# Side-chain swaps in a minibinder against the penicillinase repressor

The target was the penicillinase repressor from Eubacteriales.

Target sequence: MSISKIPQSELNVVKVIWKNNKPISSKEVISESQEKFGWKRTTTLTLLSKLVQKEFLSAKKIKLYTYYTALISKKTYLEFETKYFFTNIHENSLKSLITALHENNEITNEDLEELEQWIRNKEE

Starting binder sequence: GLSAAEIVRRLLRDLIRIIREAGGGKPDREALESLADQLDDVIETAEFDDENEEALRYAAMILFIVKKILESQ

Backbone model:
């Protein structure tokens, strides 16, 4: 199965599904999406349909309701997104990562310089 | 317990320490493997929401770096 980058709106729907450890009904997805994003039912249903077509979700009708299960795990998507990032984004993206980690982690400038240099050389 | 962001910050400091202790040589493989396991655990256990999104993305990026180092050994 080939994973493709999806728009933020589709990712937001998948995040709703990943939050649940069990199949989730379209009614529940619609309710949560309206609460979090203000989306109408038809918008959410369109996004669910696209995600099924892209094989991110499977859909199964059980009695009166349609239930969705994620076919792509959170971990698998994050791994894909990271590889996509490093494959399609250059040296500056690695510097941006290091800078953000330094800002949030209070690492010294000396530590950051060593890590930057070491990581840059390894990517050769 | 610690937040995902606090855990990821600690794990980055661990990575830096492991690289420094190698002194330009091969970093400690067992330490890197333990670090990768801890990053995997953060990715699997933290909810992918507005609060944790940044930490999860950085954890995945750091894990990618750790795996690249392990592959080069």
């Amino acid at each position: 199965m080939s994973i493709s980058k999806i728009p933020q709106s589709e990712l937001n729907v998948v995040k709703v599904i990943w939050k649940n450890n069990k199949p989730i009904s379209s009614k529940e997805v619609i309710s949560e999406s309206q609460e979090k994003f203000g989306w109408k039912r038809t918008t959410t249903l369109t996004l669910l349909s696209k995600l099924v077509q892209k094989e991110f979700l499977s859909a199964k009708k059980i009695k009166l309701y349609t239930y969705y299960t994620a076919l792509i795990s959170k971990k698998t998507y994050l791994e894909f997104e990271t590889k996509y990032f490093f494959t399609n984004i250059h040296e500056n993206s690695l510097k941006s990562l290091i800078t953000a980690l330094h800002e949030n982690n209070e690492i010294t400038n000396e530590d950051l310089e060593e890590l930057e240099q070491w990581i840059r050389n390894k990517e050769e | 317990g610690l937040s995902a962001a606090e855990i990821v910050r600690r794990l980055l400091r661990d990575l830096i320490r492991i690289i420094r202790e190698a002194g330009g040589g091969k970093p400690d493989r067992e330490a890197l493997e333990s670090l990768a396991d801890q990053l995997d655990d953060v990715i699997e256990t933290a909810e992918f929401d507005d609060e944790n999104e940044e930490a999860l993305r950085y954890a995945a990026m750091i894990l990618f770096i750790v795996k690249k180092i392990l592959e080069s050994q």

All structures and binding outcomes described here were computed, not measured.

## 1. Binder positions 13, 57 and 67

Asparagine in place of Arg13, glutamine in place of Arg57 and arginine in place of Lys67 together appeared neutral for predicted binding. In the binder's third helix, Gln57 replaced a salt bridge to target Glu81 with a hydrogen bond. Arg67 gained a salt bridge to target Glu79 but approached the like-charged target Lys75, while position 13 remained peripheral. Gains and losses may have cancelled, and the starting design remained the running best.

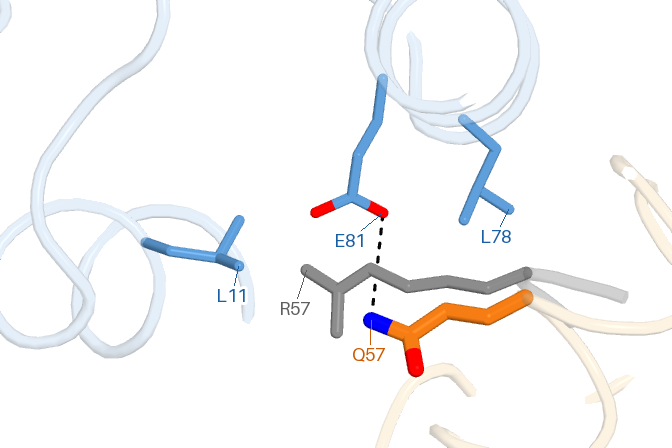
Glutamine in place of Arg57 near target Leu11, Leu78 and Glu81, with the old side chain gray, the new one orange and target residues blue. In every panel, a dashed line is a polar contact in that particular model; some don't hold up in repeat predictions, and the text doesn't count them.

## 2. Binder position 61

With glutamine in place of Met61, the modelled complex was about equally stable. Methionine had rested against target Phe85, Phe86 and Leu97, whereas glutamine retained only Phe86. This third-helix position apparently tolerated a polar side chain of similar length, but the swap was not retained.

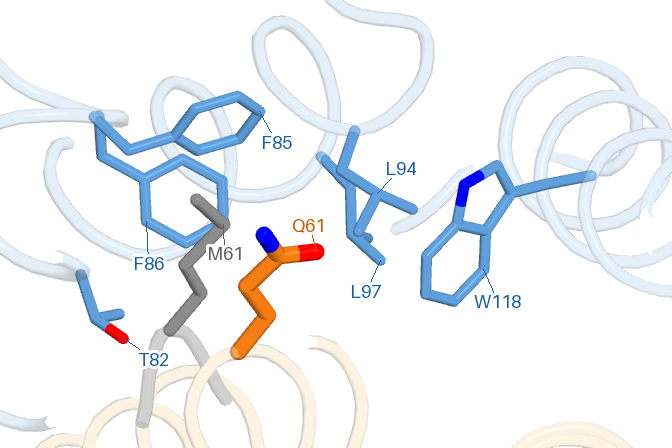
Glutamine in place of Met61, with target Phe85, Phe86 and Leu97.

## 3. Binder positions 47, 56 and 61

The variant with glutamine in place of Glu47, valine in place of Leu56 and leucine in place of Met61 was expected to bind far more weakly than the running best. All three sites loosened: Gln47 from target Lys19, Val56 from target Leu78, and Leu61 from the patch around target Phe86. The shorter hydrophobic side chains probably lacked reach, although no single swap could be blamed. None was kept.

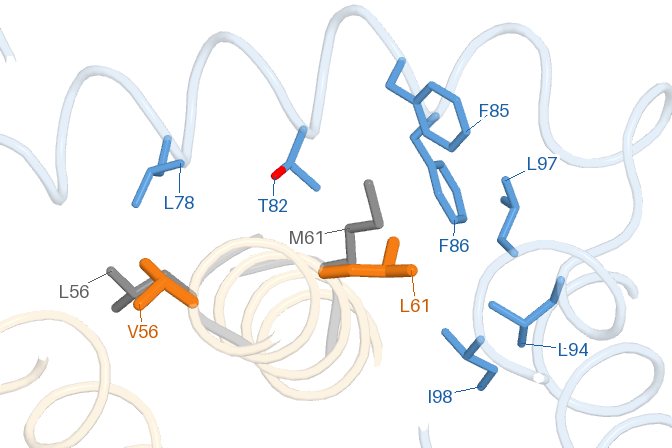
Leucine in place of Met61 and valine in place of Leu56, with target Leu78, Phe85, Phe86 and Leu97.

## 4. Binder position 48

The complex bearing tryptophan in place of Phe48 was predicted to be tighter than that of the running best. From the loop between the binder's second and third helices, phenylalanine had contacted target Lys15, Trp18, Lys74 and Leu78. Tryptophan kept these partners and also reached target Leu11 and Tyr77, suggesting that its larger ring filled the pocket better. This variant became the running best.

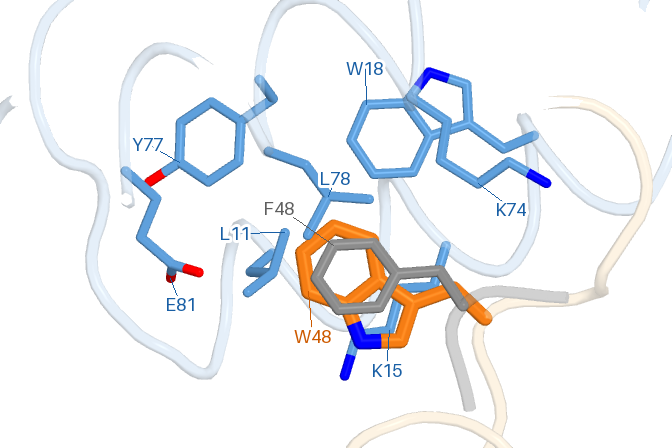
Tryptophan in place of Phe48 among target Leu11, Lys15, Trp18, Lys74, Tyr77 and Leu78.

## 5. Binder positions 48, 61 and 66

With aspartate in place of Trp48, leucine in place of Met61 and isoleucine in place of Val66, the modelled binder engaged the target far less strongly. It could not be placed reliably, so its contacts were unknown. Met61 had only grazed the target in the running best, and Val66 had no consistent partner. Exchanging the large ring at position 48 for a small charged group was therefore the likeliest cause. The variant was discarded.

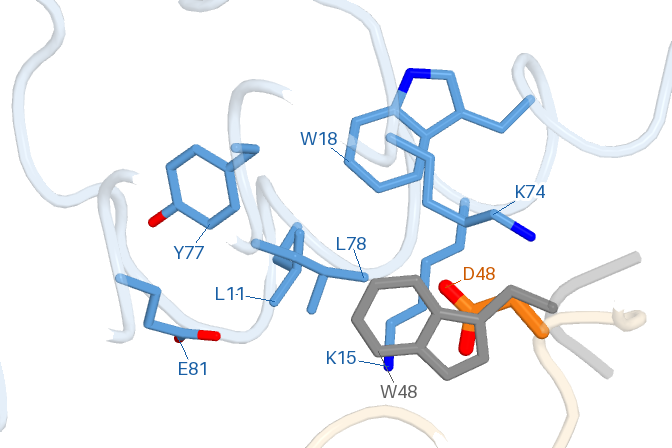
Aspartate in place of Trp48, with target Leu11, Trp18, Tyr77 and Leu78.

## 6. Binder positions 27, 57 and 65

On this prediction, tryptophan in place of Pro27, glutamate in place of Arg57 and leucine in place of Ile65 made binding much weaker. Trp27 preserved a loop contact with target Trp118, and Leu65 gained one with target Ile119. Glu57, however, turned the salt bridge with target Glu81 into a pairing of negative charges. Repulsion was a plausible cause, since uncharged glutamine had been tolerated there. The swaps were dropped.

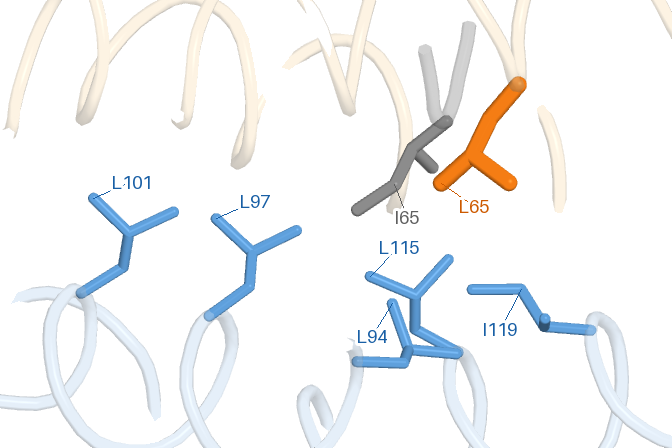
Leucine in place of Ile65, with target Leu94, Leu97 and Ile119.

## 7. Binder positions 44, 56 and 65

Alanine in place of Glu44, proline in place of Leu56 and threonine in place of Ile65 appeared to compromise predicted binding severely. Position 44 lost its backbone hydrogen bond to target Lys74, Pro56 hardly reached target Leu78, and Thr65 only brushed target Leu94. Proline may also have distorted the third helix, as it cannot donate a backbone hydrogen bond. The running best was unchanged.

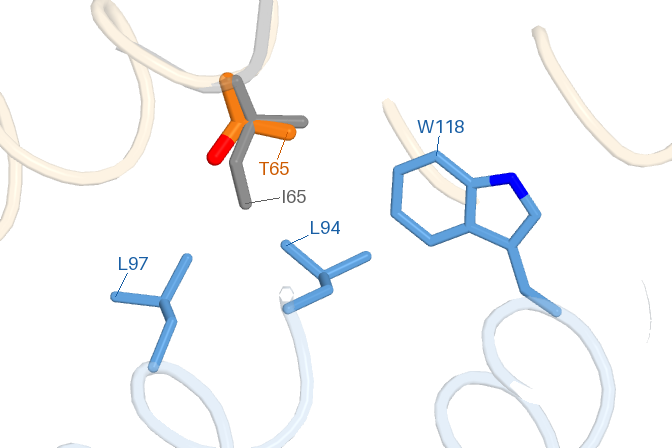
Threonine in place of Ile65 near target Leu94, Leu97 and Trp118, with the old binder overlaid on the new pose.

## 8. Binder positions 43, 44 and 60

With glutamine in place of Ile43, tyrosine in place of Glu44 and glutamine in place of Ala60, the computed complex was much less stable. No dependable binding arrangement emerged. Previously, the backbone at positions 43 and 44 had hydrogen-bonded to target Lys74, with Ile43 against target Lys75 and Ala60 against target Leu78. Larger or more polar groups may have disrupted this close fit, and none was adopted.

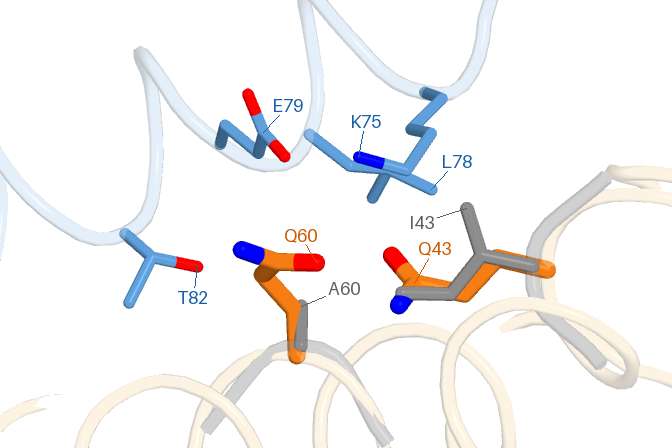
Glutamine in place of both Ala60 and Ile43, with target Lys75, Leu78, Glu79 and Thr82.

## 9. Binder positions 16, 46 and 47

The variant with threonine in place of Ile16, glutamate in place of Ala46 and threonine in place of Glu47 was expected to bind on par with the running best. In the first helix, Thr16 still met target Asp111 and added target Leu115. In the loop, Thr47 stayed against target Lys19, and Glu46 kept the hydrogen bond to target Lys74, which required only its backbone. The swaps were not carried forward.

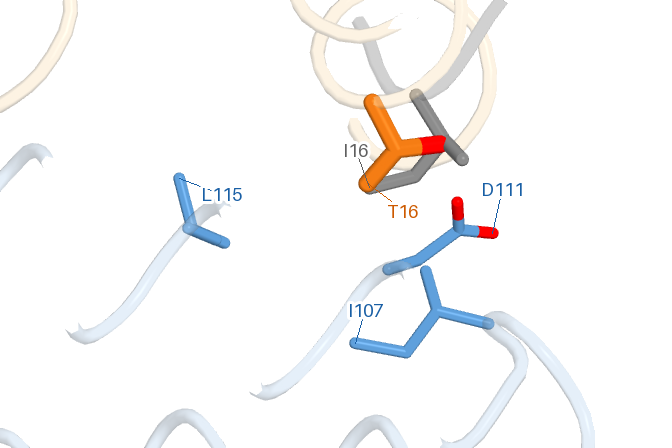
Threonine in place of Ile16, with target Ile107, Asp111 and Leu115.

## 10. Binder positions 12, 27 and 60

The complex bearing asparagine in place of Leu12, aspartate in place of Pro27 and arginine in place of Ala60 was predicted to be far looser. Its geometry was too uncertain to assign contacts. The original binder residues had offered nonpolar surfaces to target Leu101, Trp118 and Leu78, respectively. Polar or charged replacements probably suited these partners poorly, and arginine may have been too large for alanine's space. The variant was set aside.

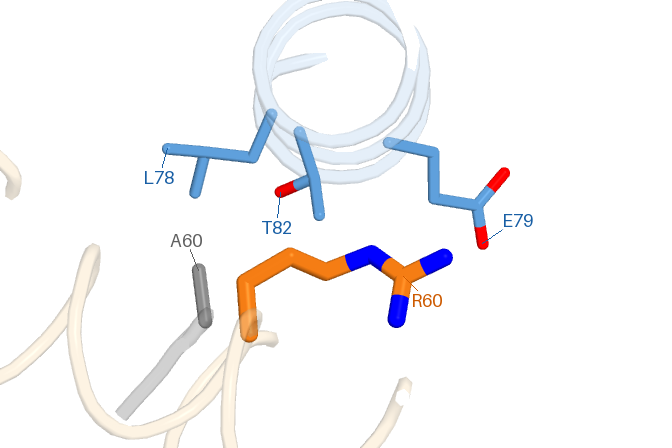
Arginine in place of Ala60, with target Leu78, Glu79 and Thr82.

## 11. Binder position 13

With leucine in place of Arg13, the modelled binder engaged the target less strongly than the running best did. Arginine had formed a salt bridge from the first helix to target Glu106, whereas leucine only skimmed target Ile119. Because asparagine had been tolerated earlier, the cost may have reflected a hydrophobic group in polar surroundings as well as the lost charge. Arg13 was retained.

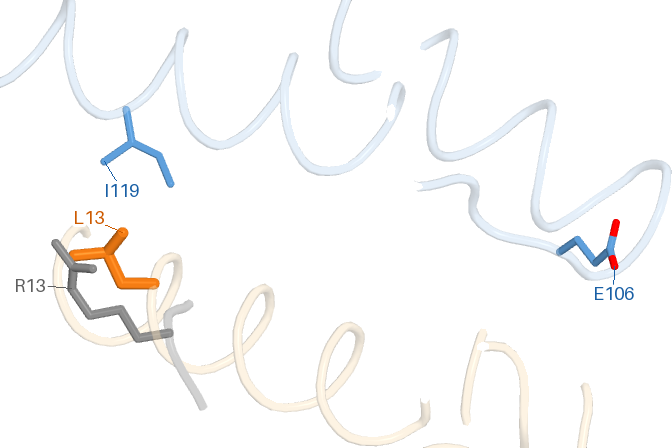
Leucine in place of Arg13, with target Glu106 and Ile119.

## 12. Binder positions 13, 40 and 47

On this prediction, histidine in place of Arg13, glutamate in place of Asp40 and tyrosine in place of Glu47 left binding about the same. His13 gave up the salt bridge to target Glu106 but settled against target Ile107. Glu40 touched target Lys75 without the former salt bridge, and Tyr47 stayed against target Lys19. New packing, including binder Tyr58 against target Leu101, may have offset the losses. The running best stood.

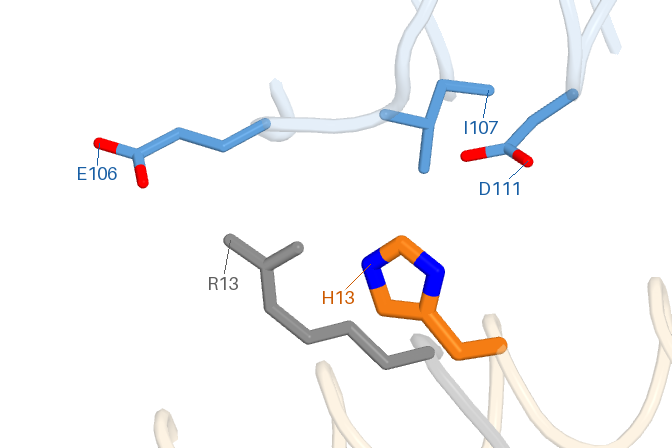
Histidine in place of Arg13, with target Glu106, Ile107 and Asp111.

## 13. Binder position 64

Tyrosine in place of Phe64 appeared neutral for predicted binding. Both rings lay against target Thr82, Lys83 and Phe86 from the third helix. The added hydroxyl found no new partner, suggesting that the ring itself supplied the interaction. Phenylalanine was kept.

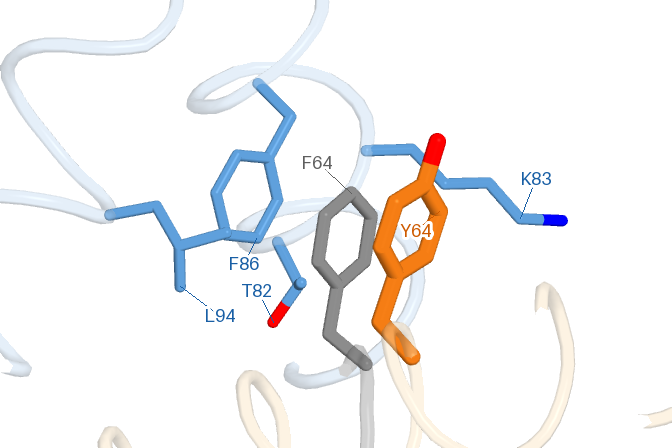
Tyrosine in place of Phe64, with target Thr82, Lys83, Phe86 and Leu94.

## 14. Binder positions 12, 13 and 56

With methionine in place of Leu12, lysine in place of Arg13 and tyrosine in place of Leu56, the computed complex was far less stable. Lys13 lost the salt bridge to target Glu106. However, Met12 added target Ile107 to its contact with target Leu101, and Tyr56 hydrogen-bonded to target Lys74 while still touching target Leu78. These contacts did not explain so large a decline. The variant was dropped.

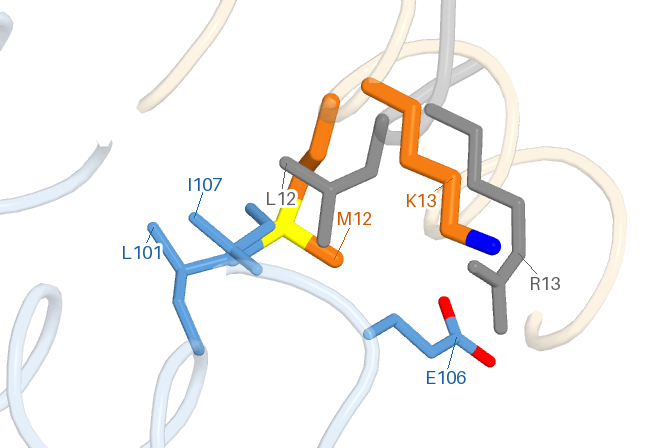
Methionine in place of Leu12 and lysine in place of Arg13, with target Leu101, Glu106 and Ile107.

## 15. Binder positions 12, 16 and 61

The variant with phenylalanine in place of Leu12, valine in place of Ile16 and glutamine in place of Met61 was expected to bind more strongly than the running best. The binder shifted on the target. Phe12 contacted target Ile107 and Leu115 rather than Leu101, and Val16 met target Glu114 as well as Asp111. Gln61 lay against target Thr82, Leu97 and Leu101, where methionine had made only glancing contact.

Glutamine alone had been neutral in the starting design, so the gain may have depended on the combination and its new seating. This variant became the running best.

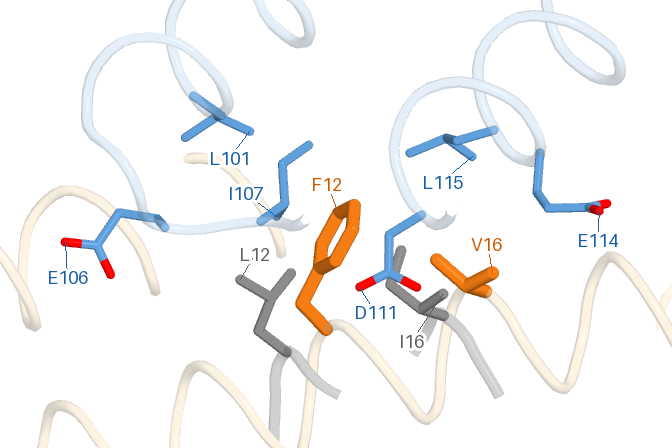
Valine in place of Ile16 and phenylalanine in place of Leu12, with target Leu101, Ile107, Asp111, Glu114 and Leu115.

## 16. Binder positions 54, 58 and 63

The complex bearing arginine in place of Glu54, leucine in place of Tyr58 and lysine in place of Leu63 was predicted to be tighter. Glu54 had faced the like-charged target Glu106, whereas arginine formed a salt bridge with it and hydrogen-bonded to the backbone of target Asn104. Leu58 kept contact with target Glu106 but lost target Leu101. Lys63 took over the salt bridge to target Glu79 from binder Lys67, despite lying near target Lys75.

Better charge matching along the third helix was a plausible explanation, although no swap was tested alone. All three entered the running best.

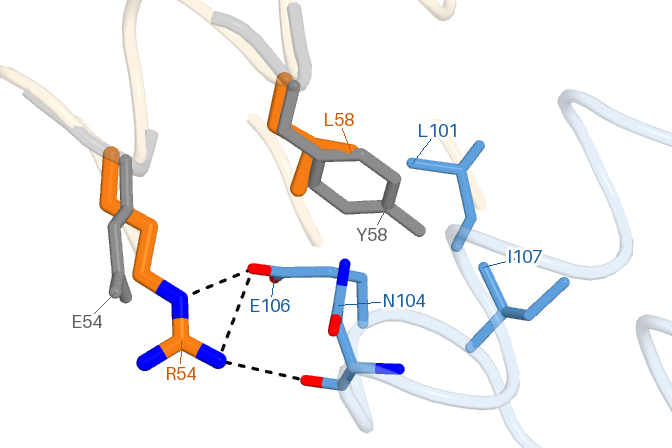
Leucine in place of Tyr58 and arginine in place of Glu54, with target Leu101, Asn104, Glu106 and Ile107.

## 17. Binder positions 19, 40 and 46

With valine in place of Ile19, serine in place of Asp40 and valine in place of Ala46, the modelled binder engaged the target about as strongly as before. Val19 still reached target Trp118, and Val46 kept the backbone hydrogen bond to target Lys74. Ser40 lost the salt bridge to target Lys75 but also removed a negative charge near target Glu79, possibly an even trade. The swaps were not retained.

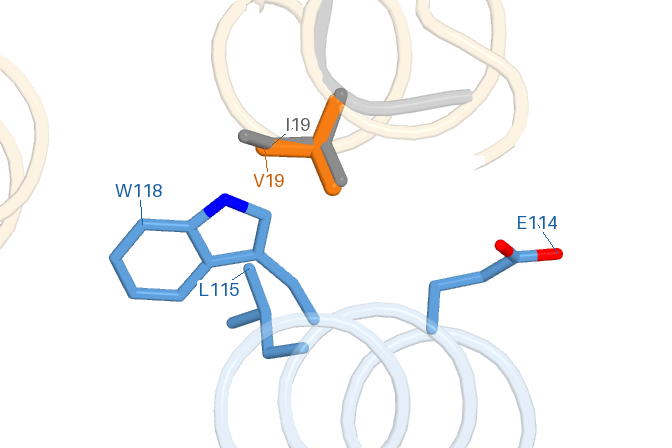
Valine in place of Ile19, with target Glu114, Leu115 and Trp118.

## 18. Binder position 43

On this prediction, leucine in place of Ile43 made little difference to binding. This second-helix position lost its backbone hydrogen bond to target Lys74, stayed against target Lys75 and gained target Leu78. The added hydrophobic contact may have compensated for the lost bond. Isoleucine was kept.

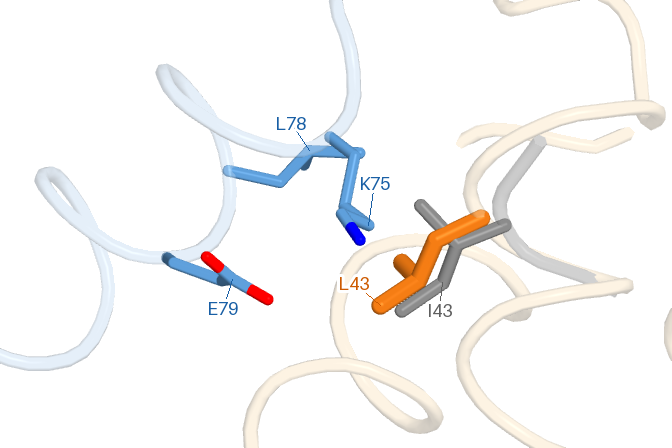
Leucine in place of Ile43, with target Lys75, Leu78 and Glu79.

## 19. Binder positions 43, 56 and 60

Valine in place of Ile43, phenylalanine in place of Leu56 and glutamine in place of Ala60 appeared to compromise predicted binding severely. All three touched target Leu78, with Val43 and Phe56 also against target Lys74, and Gln60 against target Glu79. Binder Trp48, however, lost target Tyr77. Crowding around target Leu78 may have disturbed the tryptophan, though the contacts alone did not establish this. The variant was discarded.

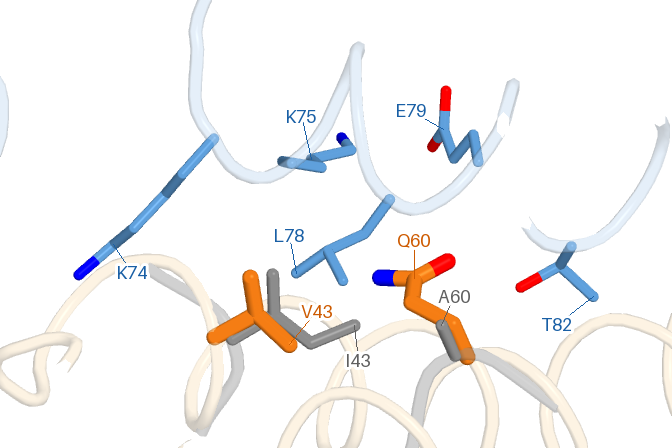
Valine in place of Ile43 and glutamine in place of Ala60, with target Lys74, Lys75, Leu78 and Glu79.

## Final design and target preferences

The best design overall was variant 16, which combined the swaps of variants 4, 15 and 16. It was predicted to bind far better than the starting design, with a confidently modelled interface.

Final binder sequence: GLSAAEIVRRLFRDLVRIIREAGGGKPDREALESLADQLDDVIETAEWDDENERALRLAAQIKFIVKKILESQ

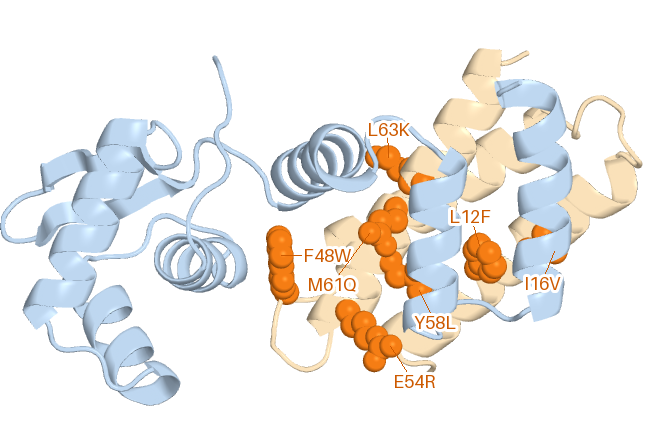
The final complex, with the target pale blue, the binder pale orange and side chains that differ from the start as orange spheres.

The predictions favored a large aromatic side chain at binder position 48, in the pocket lined by target Leu11, Trp18, Tyr77 and Leu78. Tryptophan there was the only swap that improved predicted binding on its own. Further packing came from binder Phe64 against target Phe86, binder Ile19 and Ile69 against target Trp118, and binder Phe12 against target Ile107 and Leu115, the last introduced together with Val16 and Gln61.

They also favored positive binder residues opposite the target's glutamates: Arg54 at Glu106, Arg57 at Glu81, Lys63 at Glu79 and Arg20 at Glu110 and Glu114. Binder positions 40, 46 and 47 accepted varied side chains.

The predictions argued against leucine at binder position 13 and, less directly, against negative charge at 48 or 57. Around target Leu78, they favored keeping binder Leu56 and the small Ala60. Every variant altering either fared far worse, although each also carried other swaps.